# Side-chain replacements in a nanobody against nucleotide kinase

Target, nucleotide kinase: MNALDTQVGGSHYKNMRFQPIELISLLGLDFFQGNVVKYVSRHHEKGGREDLDKARHYCQLAMSYGYGRERLPTKAQTARIAVFVSMNSLPAYTAKRFSRLISEGLMCRNWDLAMEIIDEITQGYDAQACSTDN

Starting nanobody (both chains numbered sequentially): QVQLQESGGGLVQPGGSLRLSCAASGSLFDIVGIGWYRQDPGKGRELVALIFEDDSKLYAGSVKGRFTISRDNAKNTVYLEMSSLKPEDTAVYYCNAIQYDPDYDVYEFWGQGTQVTVSS

Structure prediction before any mutation:
């Protein structure tokens, strides 16, 4: 008996959202790249700016301790990134930058660009803070 | 741009089978995945199955082993073979196509939906 229907009506266990770990595995991302994906993909639902700060910090750690070869996503990998942003309903501003972050930042090992893109996503919170609405 | 037309829904008894079809037309360049979502009354749409352009597939856990997604590229059609149907499979089933352009924009296209009702 491997099907558990104890939570009727819930979508969490019956409907597969494309999980960050699944994307990380399919793209062959290392520890640093994977943590960047994890935190950027969830910030809008959980940690907000703090998650983006953690993601940025992992980029800095990768500059000091990371090793590997730059690469571009294959067509198949690009398709999986697109499906991930769709299935997880990432806000449009984040979704476009998340896709660029993985493809041109993380996989190319361009950590300066990766941090720049994360800073762009963070600016969404700064724009809110500049509003006249308290 | 991309049009999706579903067919094959209907009323079926528990344990029965149905085959849904999704015919795609229009600008099909850069379609990276086509799949099926379903919507229970009062809830959001949830993934059922997805087929990528490289023929790899994803299934929701609740349908794994009972549903099979496939495609016929000559007809630009994606199929969902549903077997061992249960009352909880009752929903509107929507075809969804995902298009990805080089500027990292993701576009989604939806069909009108087809009703599947599993009732004794």

All structures and binding effects here were computed rather than measured, and could be mistaken.

## The CDR2 and CDR3 contacts

Step 1 was Asp103→Glu + Tyr104→Trp in CDR3. Asp103 had grazed target Lys96, while Tyr104 had lain against target Ser99, Arg100, Ser103 and Glu104, hydrogen-bonding to the last. With this pair, the predicted association deteriorated sharply. No reliable binding geometry emerged; tryptophan is bulkier and lacks tyrosine's hydroxyl, which may have mattered.

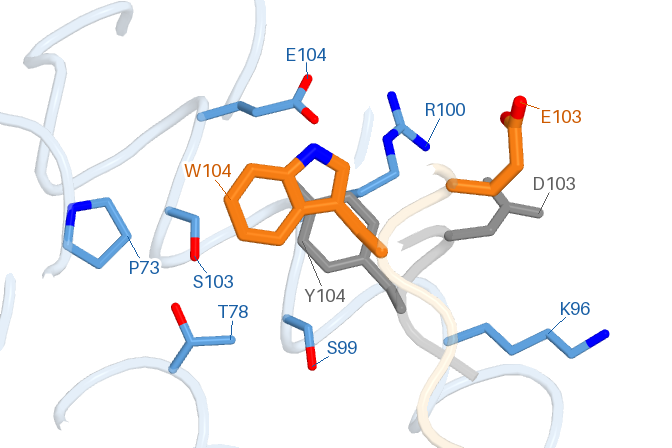
Tyr104→Trp and Asp103→Glu near target Lys96, Arg100 and Glu104, with old side chains gray, new ones orange and target residues blue. Only one of the repeated predictions is pictured each time, with dashes for its possible hydrogen bonds; some don't hold up in repeat predictions, and the text doesn't count them.

Step 2 tried Asp54→Lys + Glu108→Leu. Asp54 in CDR2 had formed a salt bridge with target Arg80, and Glu108 in CDR3 a hydrogen bond with target Ser86. In this variant, the modelled bond with the target was much weaker than in the parent sequence. Its placement was uncertain, but lysine would repel the arginine and leucine's side chain cannot hydrogen-bond.

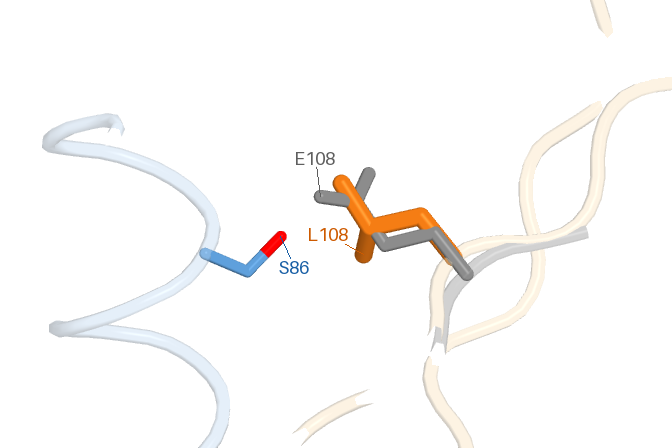
Glu108→Leu beside target Ser86, laid onto the parent's pose.

Step 3, Phe52→Leu + Ser56→Thr, changed CDR2, where Phe52 had covered target Ala79, Arg80 and Val83, and Ser56 had hydrogen-bonded to that arginine. The pair was worth a look because it hardly moved predicted binding. Threonine's hydroxyl kept the bond. Leucine only brushed target Arg80 and Val83, perhaps offset by framework Leu47 reaching target Met16. The parent sequence stayed.

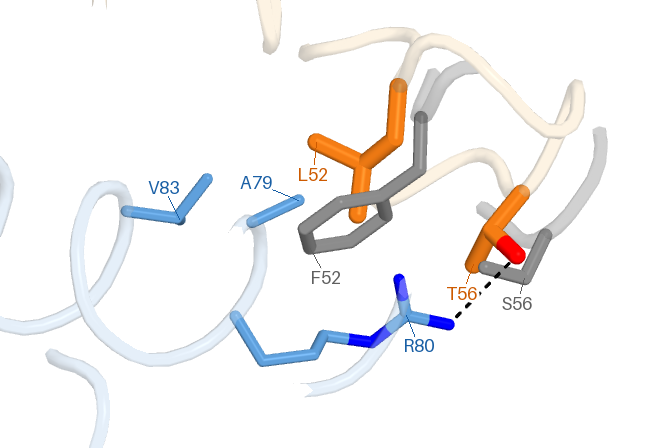
Phe52→Leu and Ser56→Thr by target Ala79, Arg80 and Val83.

Step 4 combined Phe52→Asn + Asp54→Glu + Asp105→His, replacing the ring over target Val83 and the salt-bridge partners of target Arg80 and Lys96. With these, the computed association deteriorated badly. No dependable complex formed in the model. Polar asparagine on a greasy patch, an overlong acid or the lost charge could each have contributed.

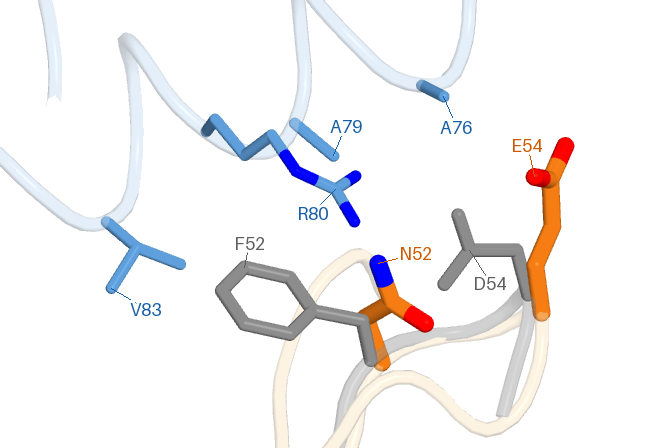
Phe52→Asn and Asp54→Glu near target Ala79, Arg80 and Val83, laid onto the parent's pose.

Step 5 was Glu53→Leu + Asp54→Gln, at neighboring acids that had paired with target Lys75 and Arg80, respectively. This variant's predicted bond with the target was far weaker than the parent sequence's. The model could not settle its position, plausibly because CDR2 had lost negative charge facing a basic surface.

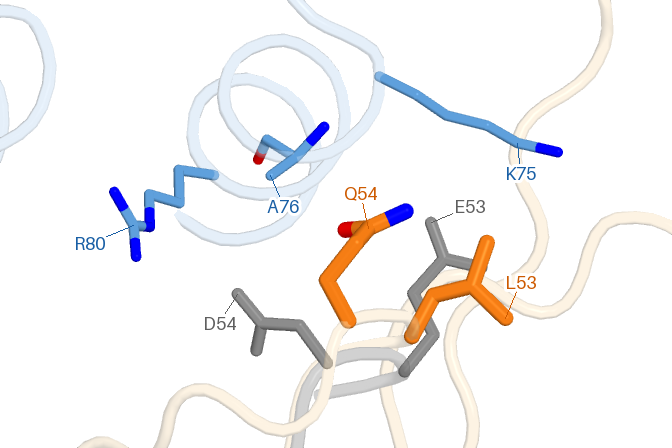
Asp54→Gln and Glu53→Leu near target Lys75, Ala76 and Arg80.

Step 6, Phe52→Tyr + Glu108→Asp, revisited the ring on target Ala79, Arg80 and Val83 and the acid bonded to target Ser86. It deserved a look because it greatly improved predicted binding, becoming the parent sequence. Both new residues kept the same partners, so the contacts did not explain the gain, and neither could be credited alone.

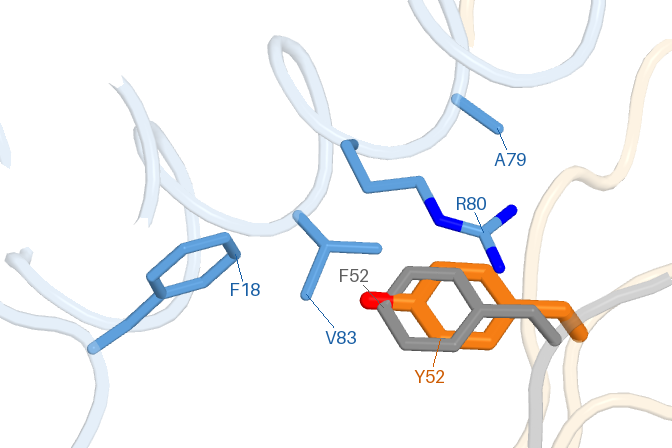
Phe52→Tyr among target Phe18, Ala79, Arg80 and Val83.

## Around target Val83 and Met87

Step 7 tried Leu50→His + Asp54→Ser in CDR2. Leu50 had rested on target Val83, and Asp54 had paired with target Arg80. With these replacements, the modelled association deteriorated markedly. His50 reached target Val83 and Met87, but Ser54 held no lasting contact. Losing the salt bridge probably hurt, as might a polar ring on nonpolar surface.

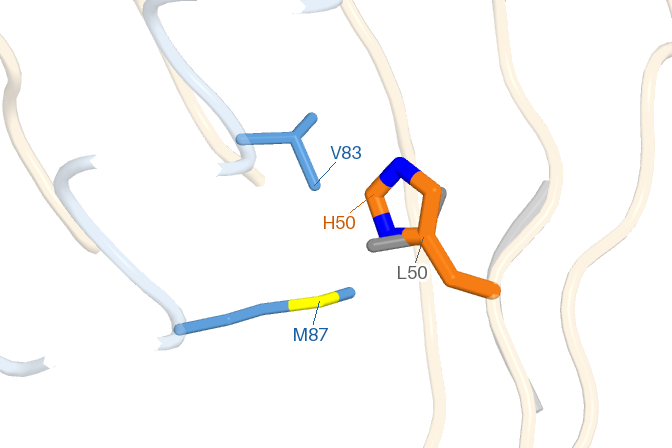
Leu50→His beside target Val83 and Met87.

Step 8 was Leu58→Arg + Tyr100→Gly. Leu58 in CDR2 had touched target Met87, and Tyr100 in CDR3 target Thr78 and Ala82. Here the predicted bond was stronger than in the parent sequence, and both were carried forward. Arg58 kept target Met87, leaned on target Phe18, hydrogen-bonded to the backbone of target Arg17 and salt-bridged to target Glu22. Gly100 made no stable contact, while Tyr104 gained target Lys96. Arginine's long, charge-tipped chain seemed a likely contributor, though glycine may also have relaxed the loop.

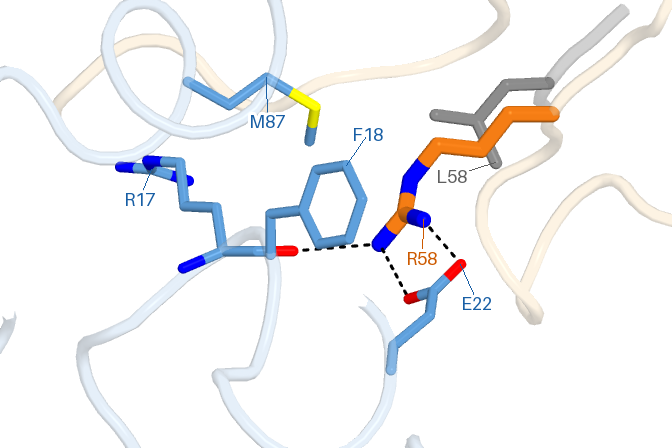
Leu58→Arg with target Arg17, Phe18, Glu22 and Met87.

## The rim and center of the interface

Step 9, Asp30→Tyr + Glu53→Ser + Gln99→Arg, changed one residue in each CDR. None had a persistent target contact, as Glu53 no longer held target Lys75. The trio merited a look because it improved computed binding, and it became the parent sequence. The new side chains likewise stayed off the target, but Asp103 gained a salt bridge with target Lys96. The effect was presumably indirect, through loop shape or overall charge.

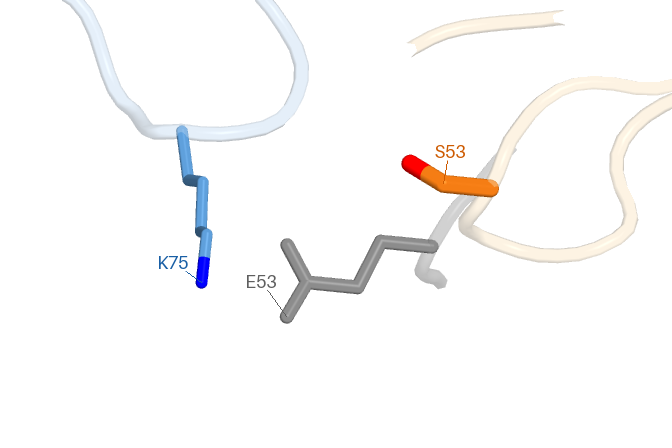
Glu53→Ser near target Lys75.

Step 10 combined Leu50→Ile + Arg58→Tyr + Ile98→Val. Leu50 had touched target Val83, Arg58 target Glu22 and Met87, and Ile98 in CDR3 target Val83 and Ser86. With these, the predicted association deteriorated steeply. Ile50 and Val98 kept their partners, and Val98 added target Ala82. However, Tyr58 only skimmed target Glu22, and Asp54 lost target Arg80. The two missing salt bridges were the likeliest cause.

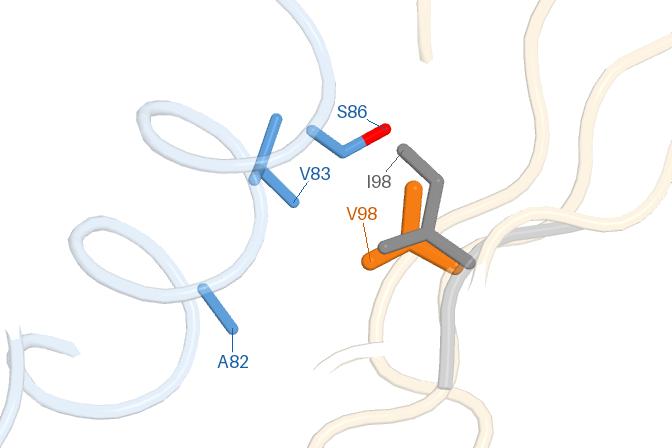
Ile98→Val against target Ala82, Val83 and Ser86.

## CDR3 along the target's helices

Step 11 was Val106→Trp + Asp108→His. Val106 had nestled against target Ala82 and Val85, while Asp108 had bonded to target Ser86 and, by now, salt-bridged to target Lys14. This variant's modelled bond was much weaker than the parent sequence's. No trustworthy arrangement emerged; tryptophan may have crowded the helix, and histidine lacked the negative charge.

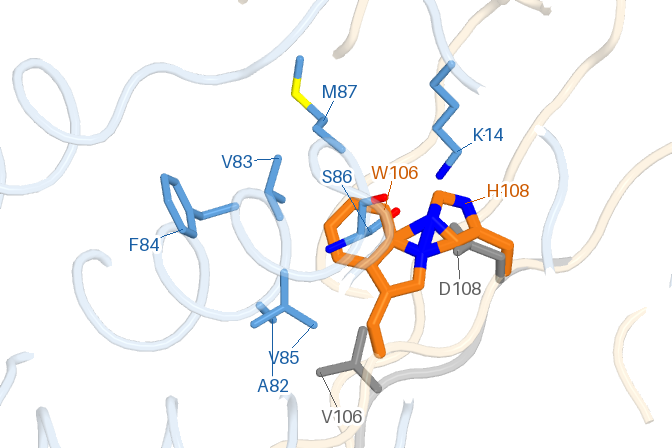
Val106→Trp and Asp108→His near target Lys14, Ala82, Val85 and Ser86, laid onto the parent's pose.

Step 12 tried Tyr52→Phe + Asp103→Glu + Asp108→Ser. Tyr52 had covered target Arg80 and Val83, Asp103 had held target Lys96 by salt bridge and backbone hydrogen bond, and Asp108 had linked target Lys14 and Ser86. The set was worth a look because it impaired predicted binding. The nanobody shifted. Phe52 kept its partners, but Glu103 retained only the backbone bond and Ser108 merely brushed target Ser86, suggesting that the lost charge pairs mattered.

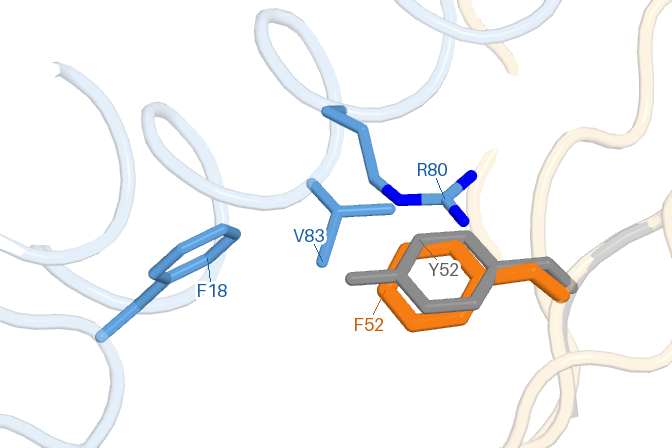
Tyr52→Phe by target Phe18, Arg80 and Val83.

Step 13 was Tyr104→His + Val106→Leu + Asp108→Trp. Tyr104 had spanned the target helix from Lys96 to Glu104, Val106 had touched target Ala82 and Val85, and Asp108 target Lys14 and Ser86. With all three, the computed association deteriorated severely. The model gave no convincing placement, so the loss could have reflected a smaller ring, extra bulk or the missing acid.

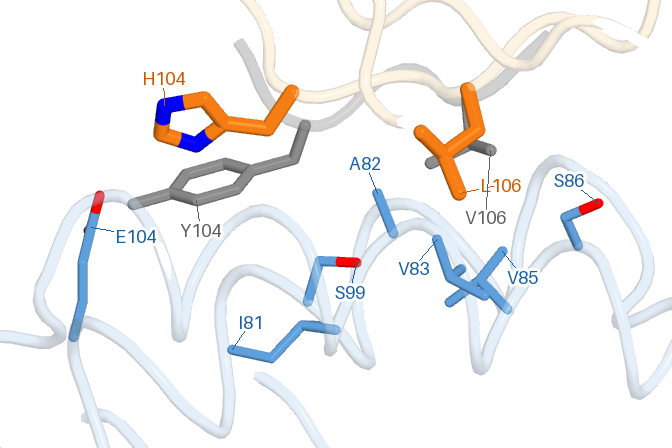
Tyr104→His and Val106→Leu near target Ala82, Val85 and Glu104, laid onto the parent's pose.

Step 14 paired Gly33→Ala + Asp105→Ser. Gly33 in CDR1 had no regular target contact, and Asp105 had salt-bridged to target Lys96. The variant's predicted bond was about as strong as the parent sequence's, and it was not adopted. Ala33 grazed target Val83 and Ser105 grazed target Lys96. Tyr52 gained target Ala79, while Leu50 lost target Val83 and Asp103 lost its backbone bond. Asp103's remaining salt bridge may have made a second acid dispensable.

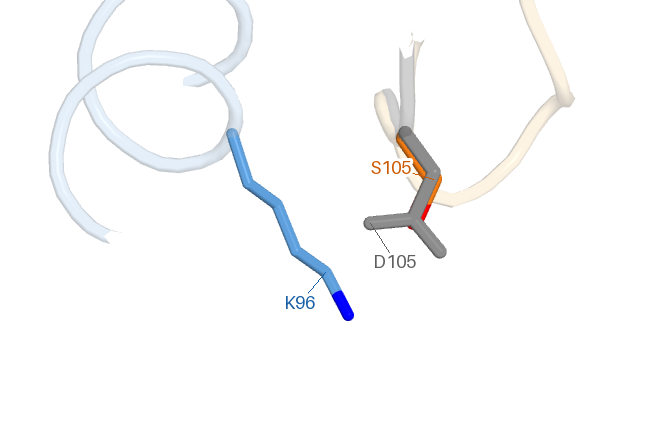
Asp105→Ser beside target Lys96.

Step 15 was Lys57→Thr + Ile98→Val. Lys57 in CDR2 had stayed off the target, and Ile98 had touched target Val83 and Ser86. The pair deserved a look because it left predicted binding essentially unmoved, and the parent sequence remained. Thr57 also stayed clear, while Val98 traded target Val83 for Ala82. This suggested that valine was not the main problem in step 10.

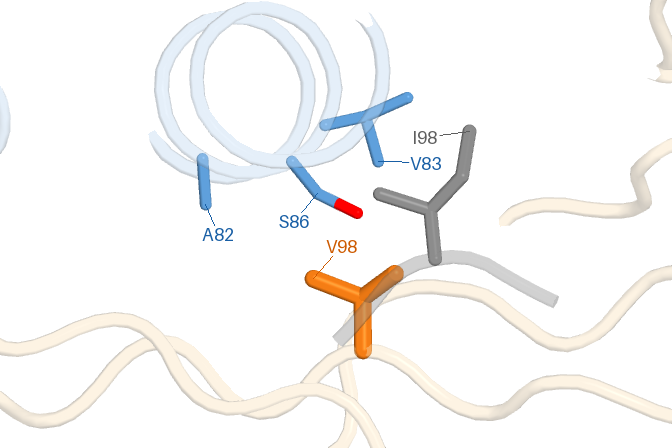
Ile98→Val by target Ala82, Val83 and Ser86.

## The whole interface

The best design came from step 9 and was predicted to bind far better than the start. It carried Asp30→Tyr + Phe52→Tyr + Glu53→Ser + Leu58→Arg + Gln99→Arg + Tyr100→Gly + Glu108→Asp.

Final nanobody: QVQLQESGGGLVQPGGSLRLSCAASGSLFYIVGIGWYRQDPGKGRELVALIYSDDSKRYAGSVKGRFTISRDNAKNTVYLEMSSLKPEDTAVYYCNAIRGDPDYDVYDFWGQGTQVTVSS

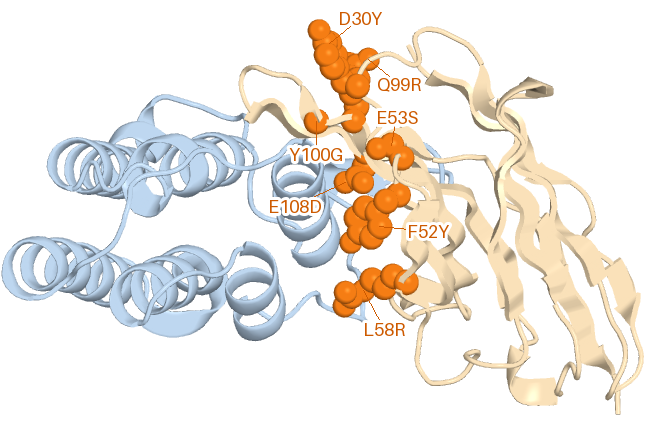
The final complex, with the target pale blue, the nanobody pale orange and side chains differing from the start as orange spheres.

The predictions favored a nonpolar center, with nanobody Val32, Leu47, Leu50, Tyr52, Ile98 and Val106 covering the target helix from Ala79 to Met87. Nanobody Tyr104 lay along a second helix and hydrogen-bonded to target Glu104. Framework Tyr37, Gly44, Arg45, Glu46 and Trp110 met the target loop from His12 to Met16, though none was varied.

Around that center, the predictions favored complementary charges: nanobody Asp54 for target Arg80, supported by a hydroxyl at 56; Asp108 for target Lys14 and Ser86; an acid for target Lys96, apparently Asp103 especially; and Arg58 for target Glu22. Smaller side chains at nanobody positions 52, 98 and 105 were tolerated in the combinations tried.

The models argued against replacing nanobody Asp54, Tyr104 or Arg58, removing the acid at 108, or enlarging Val106. Every such variant had weaker predicted binding, although each also carried other replacements.